# Tuning a minibinder against a bacterial HIT domain protein

Our target was a bacterial HIT domain-containing protein.

Target sequence: MDCIFCKIIANEIPSTKVFDSERLIVIEDISAQAPTHLLVIPKKHYDSILDCDDDLFMTEAIAAARELSKKYKVDEKGFRLVINTNEEGGQTVFHLHMHIIGGRQLTGQMG

Starting binder: GLRREVERILKTLSGSERRLARRALELVAKSLGSEKAYSLIITLYKQMDRSTMMKYVEAMVEPYAKQQ

Predicted complex (target, then binder):
């Protein structure tokens, strides 16, 4: 499949994998925008949240985010979860993924 | 084909970036085959900005460089 995240899941492109389950992986963003910047990625390819019909993915994604927030020590000071959807939402890779962003002061501005 | 498209992509890179990308192609081709190596570079070029593409290219070379 001609998708970067599918190739990462297939181990064809190297990544730093910090969580791996049957349904999803979590990797460090190679172009991190914060001291903690993780990507929660379903192993099944959905183009976006609009195509994801697996309710268990989001349940497991949120659980993984809570666990990883403690591991990365951003649980107390704070972090942000972001899913960009389509062009105006800022999505550039069309394989559903959720960002975990923390480790610095984030602005309150949206968009 | 894929090889011609990769050559076009390589021409868009700086000299040092192009040398690194050619090394990555060589290493990936030995491991996964030429078709997958070309497809991988094309997919990176299409789906990532130049800076992020080159970080993945560097990551592909890094493990093999230490084994050399």
């Amino acid at each position: 499949m001609d998708c970067i995240f599918c190739k990462i899941i297939a181990n064809e492109i190297p990544s730093t994998k910090v969580f791996d389950s049957e349904r999803l992986i979590v990797i460090e963003d190679i172009s991190a925008q914060a001291p903690t910047h993780l990507l929660v990625i379903p192993k099944k390819h959905y183009d976006s949240i609009l195509d994801c019909d697996d309710d268990l993915f989001m349940t497991e994604a949120i659980a993984a985010a809570r666990e990883l927030s403690k591991k990365y020590k951003v649980d107390e000071k704070g972090f942000r979860l972001v899913i960009n959807t389509n062009e105006e939402g800022g999505q550039t890779v069309f394989h559903l993924h959720m960002h975990i962003i923390g480790g610095r002061q984030l602005t309150g501005q949206m968009g | 084909g894929l090889r011609r498209e990769v050559e076009r992509i390589l021409k868009t890179l700086s000299g040092s970036e192009r040398r690194l990308a050619r090394r990555a192609l060589e290493l990936v081709a030995k491991s996964l085959g030429s078709e997958k190596a070309y497809s991988l570079i094309i997919t990176l070029y299409k789906q990532m900005d130049r800076s992020t593409m080159m970080k993945y290219v560097e990551a592909m070379v890094e493990p093999y460089a230490k084994q050399q």

Every structure and outcome here came from a model's prediction of the interface, and none was measured in a laboratory.

## 1. p.Tyr56Met

We began in the binder's fourth helix, where Tyr56 rested against target Ile8, Ile13 and Ile30. Compared with the starting design, our first running best, p.Tyr56Met was predicted to be far worse. Methionine still reached Ile13 and Ile30 but lost Ile8. A slender chain probably covered this hydrophobic patch less well than a broad ring, and tyrosine stayed.

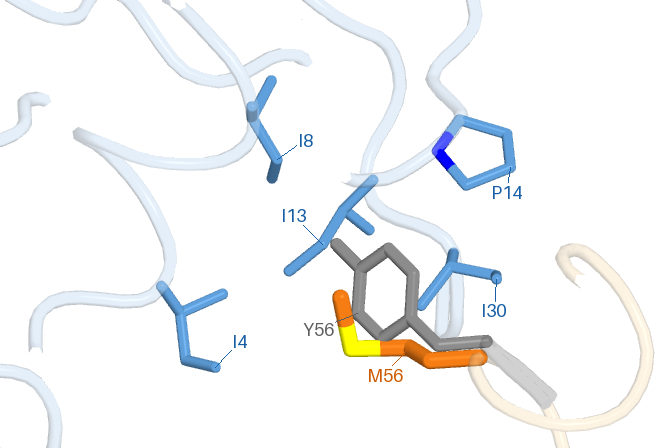
Here is p.Tyr56Met, with the old side chain gray, the new one orange, and target residues including Ile8, Ile13 and Ile30 blue. The close-ups each come from a single predicted structure, whose polar contacts are dashed; some don't hold up in repeat predictions, and the text doesn't count them.

## 2. p.Ala21Val, p.Leu40Asn and p.Met48Leu

In the binder, Ala21 of helix 2 had no lasting target contact, Leu40 of helix 3 touched target Ile13, and the loop residue Met48 touched target Ile4. Introduced together, these substitutions were a large improvement for predicted binding, and the variant became the running best.

Asn40 kept the Ile13 contact and added hydrogen bonds to target Lys7 and the Glu12 backbone. Leu48 still met Ile4, while Val21 stayed out of the interface. Binder Leu44 gained Ile13 and Tyr56 gained Ile4, although Gln47 stopped packing against Ile4. The new hydrogen bonds offered a plausible explanation, but no substitution was tested alone.

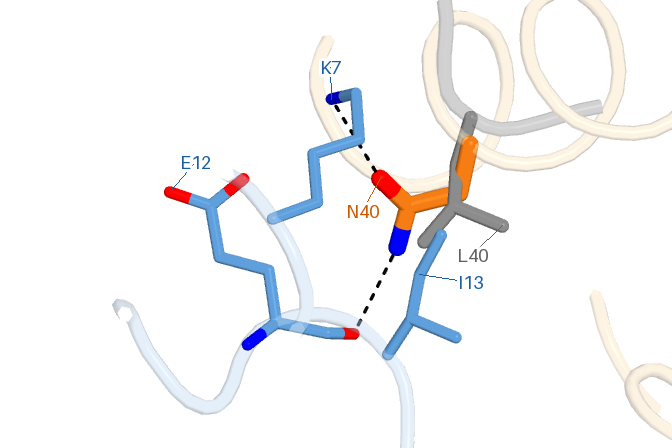
The substitution p.Leu40Asn is shown with target Lys7, Glu12 and Ile13.

## 3. p.Ser39Trp, p.Gln47Lys and p.Leu48Tyr

On the binder's third helix, Ser39 hydrogen-bonded to target Lys7, and Gln47 to the backbone of target Asp2 and Ile4. Neighboring Leu48 lay against that same Ile4. The variant's modelled interaction lost a great deal of strength against the running best. No reliable bound arrangement emerged, so we had no new contacts to inspect. Lost hydrogen bonds or crowding by the rings could have contributed.

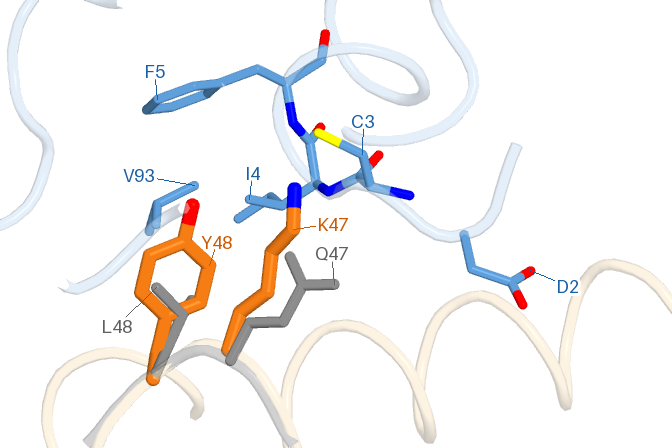
Here p.Gln47Lys and p.Leu48Tyr are overlaid on the earlier pose, near target Asp2, Ile4 and Val93.

## 4. p.Gln47Tyr

What about changing only Gln47, the binder's link to the backbone of target Asp2 and Ile4? The binder bearing p.Gln47Tyr was expected to stick less well than the running best.

Tyrosine touched both residues and hydrogen-bonded to Asp2, which also gained a salt bridge with binder Lys46. However, the backbone bonds disappeared, and binder Leu44 and Tyr56 both lost Ile4. The additions apparently did not repay those losses.

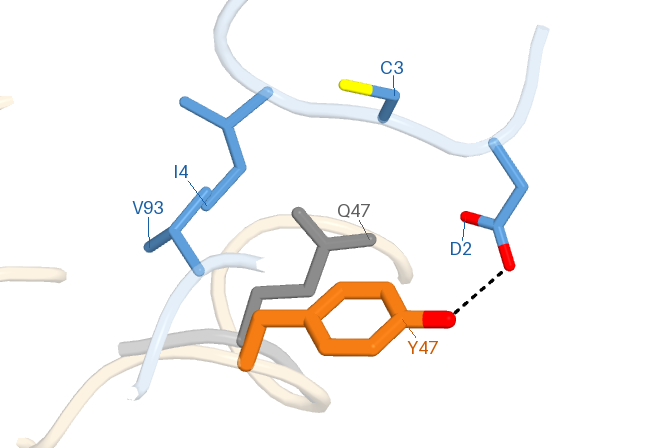
This view shows p.Gln47Tyr beside target Asp2, Cys3 and Ile4.

## 5. p.Leu48Ile

Next came an isomer swap at binder Leu48, the loop's contact with target Ile4. Set against the running best, p.Leu48Ile was computed to be about equivalent. Isoleucine made the same contact, suggesting that branching mattered little when size and hydrophobicity were preserved. Leucine was retained.

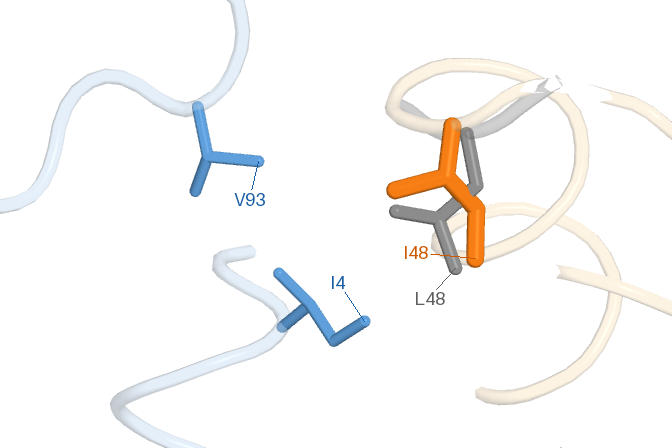
The substitution p.Leu48Ile appears with target Ile4 and Val93.

## 6. p.Gln47Val, p.Leu48Arg and p.Tyr56Arg

All three binder positions converged on target Ile4. Gln47 bonded to its backbone and that of Asp2, Leu48 leaned on it, and Tyr56 spanned it along with target Ile8, Ile13 and Ile30. In this binder, the substitutions were a large setback for predicted binding. The variant could not be placed with confidence. Bringing two positive charges to a greasy surface was probably costly, and valine's side chain could not hydrogen-bond.

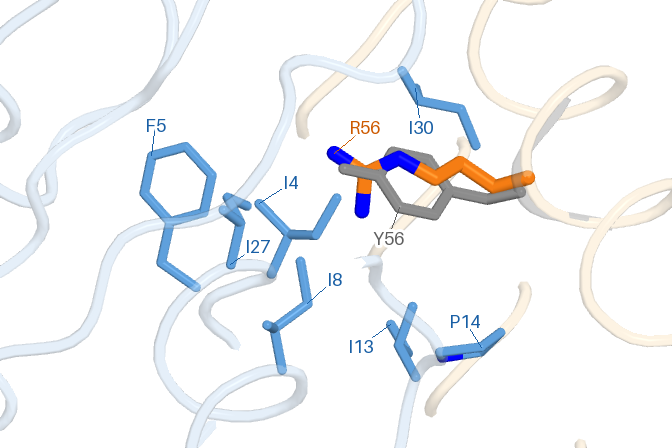
Here p.Tyr56Arg is superimposed on the earlier pose, among target Ile4, Ile8, Ile13 and Ile30.

## 7. p.Leu48Lys

This time binder Leu48, still resting on target Ile4, changed alone to lysine. The computed interaction was far weaker than that of the running best. Again there was no trustworthy pose, and here one substitution sufficed. The likely reason was the cost of stripping water from a charged group beside a hydrophobic residue.

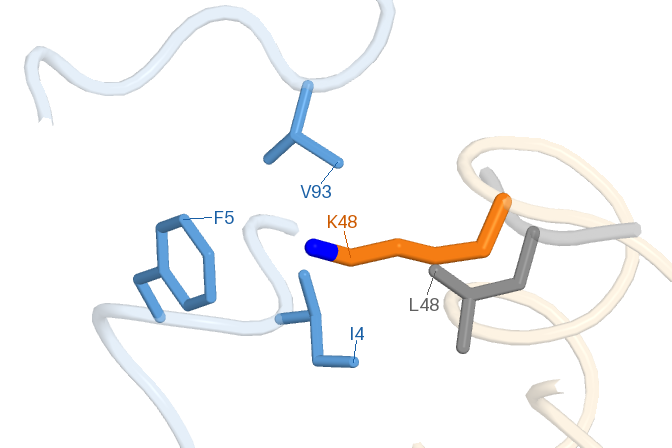
The earlier pose carries an overlay of p.Leu48Lys, near target Ile4, Phe5 and Val93.

## 8. p.Tyr56Gln

We returned to binder Tyr56 and its target partners Ile4, Ile8, Ile13 and Ile30. With p.Tyr56Gln, the binder was predicted to hold on far less well than the running best.

Glutamine kept Ile13 and Ile30 and hydrogen-bonded to the backbone of target Pro14. It missed Ile4 and Ile8, however, and binder Ala59 lost Pro14. As with methionine, incomplete coverage of the isoleucines seemed to be the trouble.

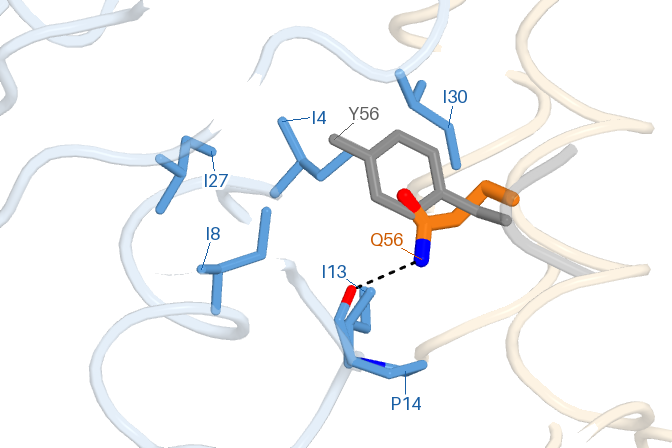
This view shows p.Tyr56Gln with target Ile4, Ile8, Ile13, Pro14 and Ile30.

## 9. p.Leu32Glu, p.Ser39Leu and p.Gln47Met

Binder Leu32, in helix 2, touched target Glu12, while Ser39 bonded to target Lys7 and Gln47 to the target backbone at Asp2 and Ile4. Relative to the running best, this trio came out far worse in the prediction.

Glu32 found no steady partner, perhaps repelled by Glu12. Leu39 only grazed Asp2 and Lys7, and Met47 lay against target Cys3 and Ile4. Giving up hydrogen bonds may have hurt, though the three effects could not be separated.

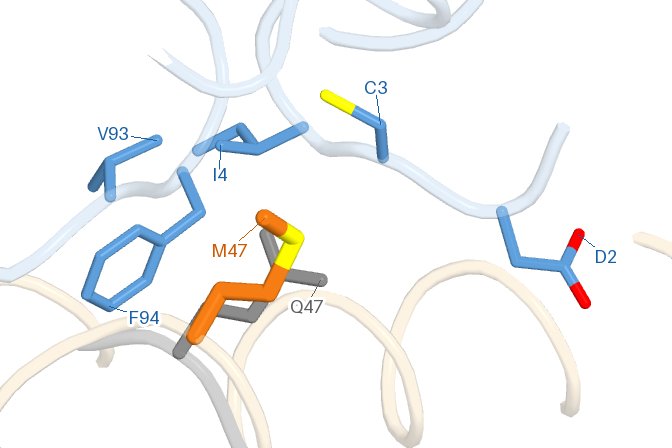
The substitution p.Gln47Met is drawn beside target Asp2, Cys3 and Ile4.

## 10. p.Thr43Ile

Thr43, in the binder's third helix, sat against target Cys3, Ile4 and Lys7. Introducing p.Thr43Ile was a roughly neutral change for predicted binding. Isoleucine kept those partners and added target Met1 and Asp2, while binder Asn40 gained packing against Lys7. The contacts did not explain why touching more brought no benefit. Threonine stayed.

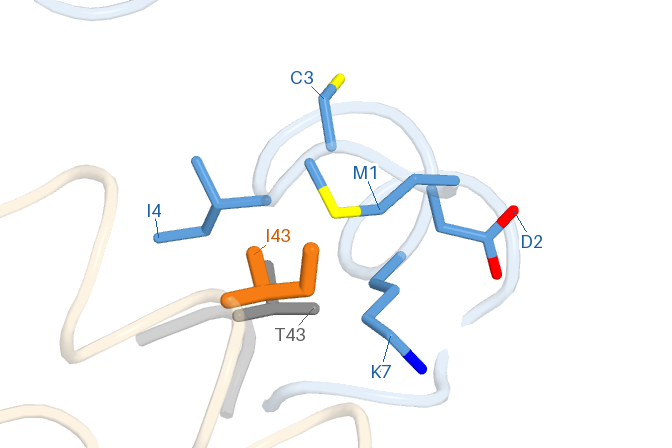
Here p.Thr43Ile appears with target Met1, Asp2, Cys3, Ile4 and Lys7.

## 11. p.Thr43Met, p.Tyr56Leu and p.Ala59Met

Beforehand, binder Thr43 touched target Cys3, Ile4 and Lys7, Tyr56 covered the target's isoleucine cluster, and Ala59 in helix 4 met target Pro14. The variant's modelled interaction fell far below the running best in strength.

Met43 traded Cys3 for target Asp2, and Met59 extended to target Ser15 and Ile30, but Leu56 missed Ile4 and Ile8. Binder Asn40 and Leu44 lost target Ile13, and Ser39 lost its bond to Lys7, although Asn40 gained packing there. Given the earlier single substitutions, removing the ring was my leading suspect.

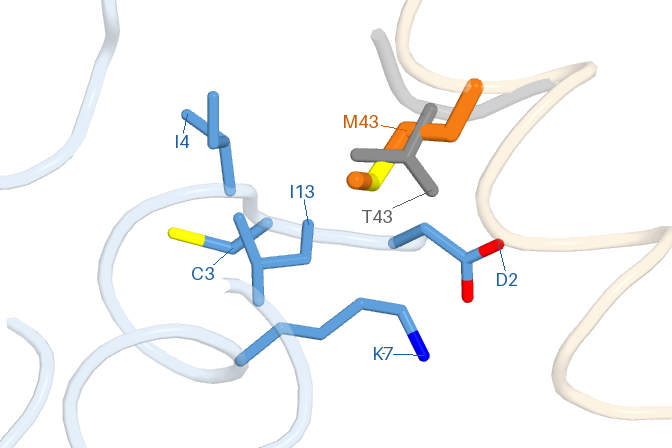
This view places p.Thr43Met among target Asp2, Cys3, Ile4 and Lys7.

## 12. p.Lys36His, p.Thr43Gln and p.Leu48Phe

Binder Lys36, in helix 3, formed a salt bridge with target Glu12. Thr43 contacted target Cys3, Ile4 and Lys7, and Leu48 shared Ile4. The binder bearing all three substitutions was expected to stick far more weakly than the running best.

His36 made a hydrogen bond in place of the salt bridge, Gln43 touched target Asp2 and Ile4, and Phe48 added target Val93. Despite some gains nearby, binder Gln47 lost its Asp2 backbone bond and Tyr56 lost Ile4. Weaker charge pairing and disturbed packing may both have contributed.

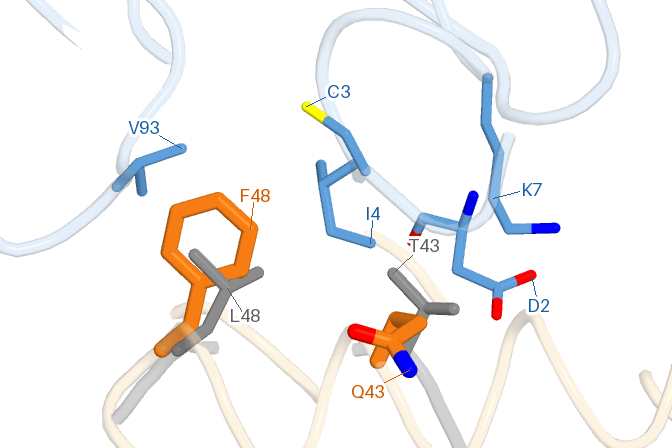
Both p.Thr43Gln and p.Leu48Phe are shown with target Asp2, Ile4, Lys7 and Val93.

## 13. p.Leu32Tyr, p.Asn40Ser and p.Lys55Arg

Binder Leu32 touched target Glu12, and Lys55 in helix 4 lay along target Ile30. Asn40 met target Ile13 while bonding to Lys7 and the Glu12 backbone. Against the running best, the computed verdict was worse.

Tyr32 bonded to the backbone of target Asn11, and Arg55 touched target Ile30 and Ser31. Ser40 kept Ile13 but neither hydrogen bond, probably being too short. That fitted a useful role for asparagine without proving it.

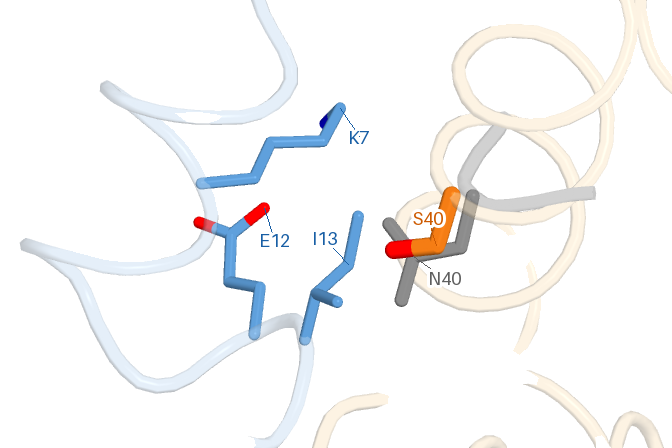
Here is p.Asn40Ser beside target Lys7, Glu12 and Ile13.

## 14. p.Leu32Arg, p.Leu48Arg and p.Ala59Leu

Binder Leu32, Leu48 and Ala59 rested on target Glu12, Ile4 and Pro14, respectively. Together, their substitutions dealt predicted binding a large setback. The model settled on no dependable placement. Arginine at position 48 recalled the lysine variant and might have been enough, although the other changes could also have mattered.

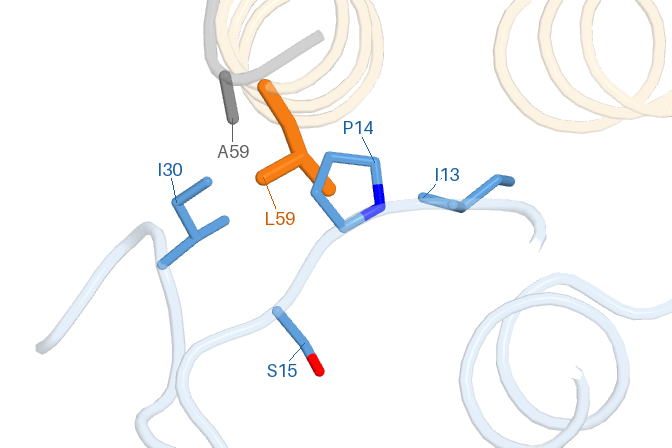
The substitution p.Ala59Leu is laid over the earlier pose, near target Pro14, Ser15 and Ile30.

## 15. p.Pro63Glu

Pro63, late in the binder's fourth helix, had no consistent contact with the target. The interaction made by the p.Pro63Glu variant gained predicted strength over the running best, and the substitution was carried forward.

Glu63 settled against target Pro14, and binder Tyr64 now hydrogen-bonded to the backbone of target Asn11 and Glu12. Meanwhile, binder Ala59 lost Pro14 and Met60 lost target Ile13. Proline lacks the backbone hydrogen that a helix uses, so removing it may have repositioned this end. No salt bridge appeared to suggest a role for the charge.

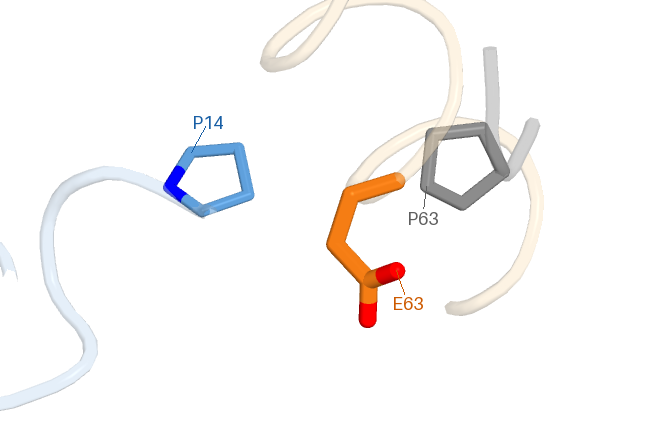
This view shows p.Pro63Glu with target Pro14.

## 16. p.Leu48Phe

Phenylalanine now replaced binder Leu48, next to target Ile4, with no accompanying substitutions. This binder was predicted to grip less well than the new running best.

The ring reached Ile4 and target Val93. Binder Gln47 gained packing against Ile4 but lost its bond to the target's Asp2 backbone, and Tyr56 lost Ile4. We saw the same shifts in variant 12, suggesting that the larger side chain displaced its neighbors.

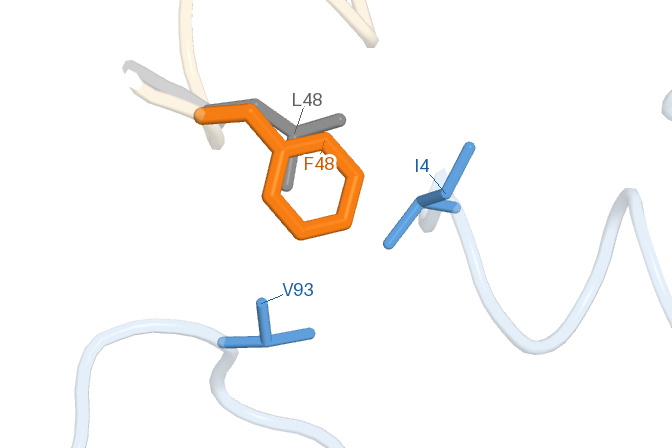
Here p.Leu48Phe is drawn with target Ile4 and Val93.

## 17. p.Lys55Phe

Binder Lys55 lay against target Ile30, so how would a hydrophobic ring fare there? Compared with the running best, p.Lys55Phe was predicted to be worse. Phenylalanine kept Ile30, and binder Thr52 joined it, but Leu44 and Tyr56 both lost target Ile4. The ring may have tipped the binder away from Ile4, and lysine stayed.

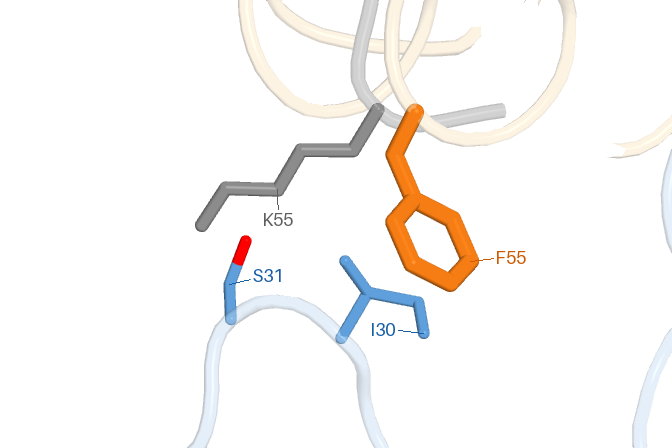
The substitution p.Lys55Phe appears beside target Ile30 and Ser31.

## The resulting design and its lessons

The overall best was variant 15: GLRREVERILKTLSGSERRLVRRALELVAKSLGSEKAYSNIITLYKQLDRSTMMKYVEAMVEEYAKQQ

It carried p.Ala21Val, p.Leu40Asn, p.Met48Leu and p.Pro63Glu. Its interface was modelled with confidence, and its predicted binding was far better than at the start.

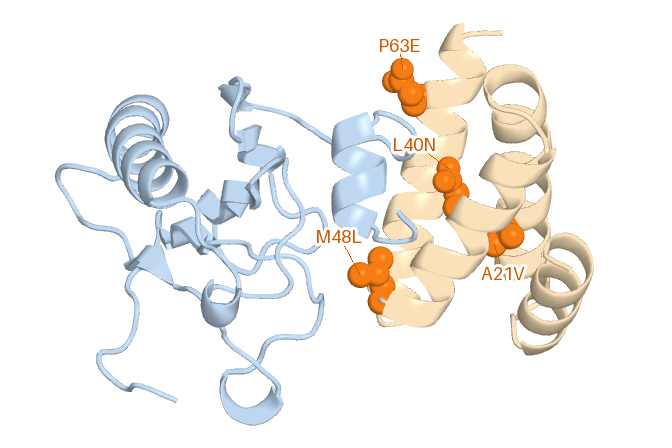
The whole final complex shows the target in pale blue, the binder in pale orange, and side chains that differ from the start as orange spheres.

So what did this target want? The predictions favored broad coverage of its Ile4, Ile8, Ile13 and Ile30 by the ring of binder Tyr56, supported by Leu44 and a medium aliphatic residue, leucine or isoleucine, at position 48. Binder position 43 accepted threonine or isoleucine, and Lys55 suited target Ile30 better than phenylalanine did.

Around that core, the favored designs kept polar partners: binder Gln47 for the target's Asp2 and Ile4 backbone, Ser39 and Asn40 for its Lys7, and Lys36 and Asn40 for its Glu12. Of these, only Gln47 was tested alone. Glutamate was preferred to proline at binder position 63, with Tyr64 then reaching the target backbone.

The predictions disfavored positive charge at binder position 48, aromatic bulk at 47, 48 or 55, and loss of the ring at 56. Extra contacts never made up for a loosened hold on target Ile4.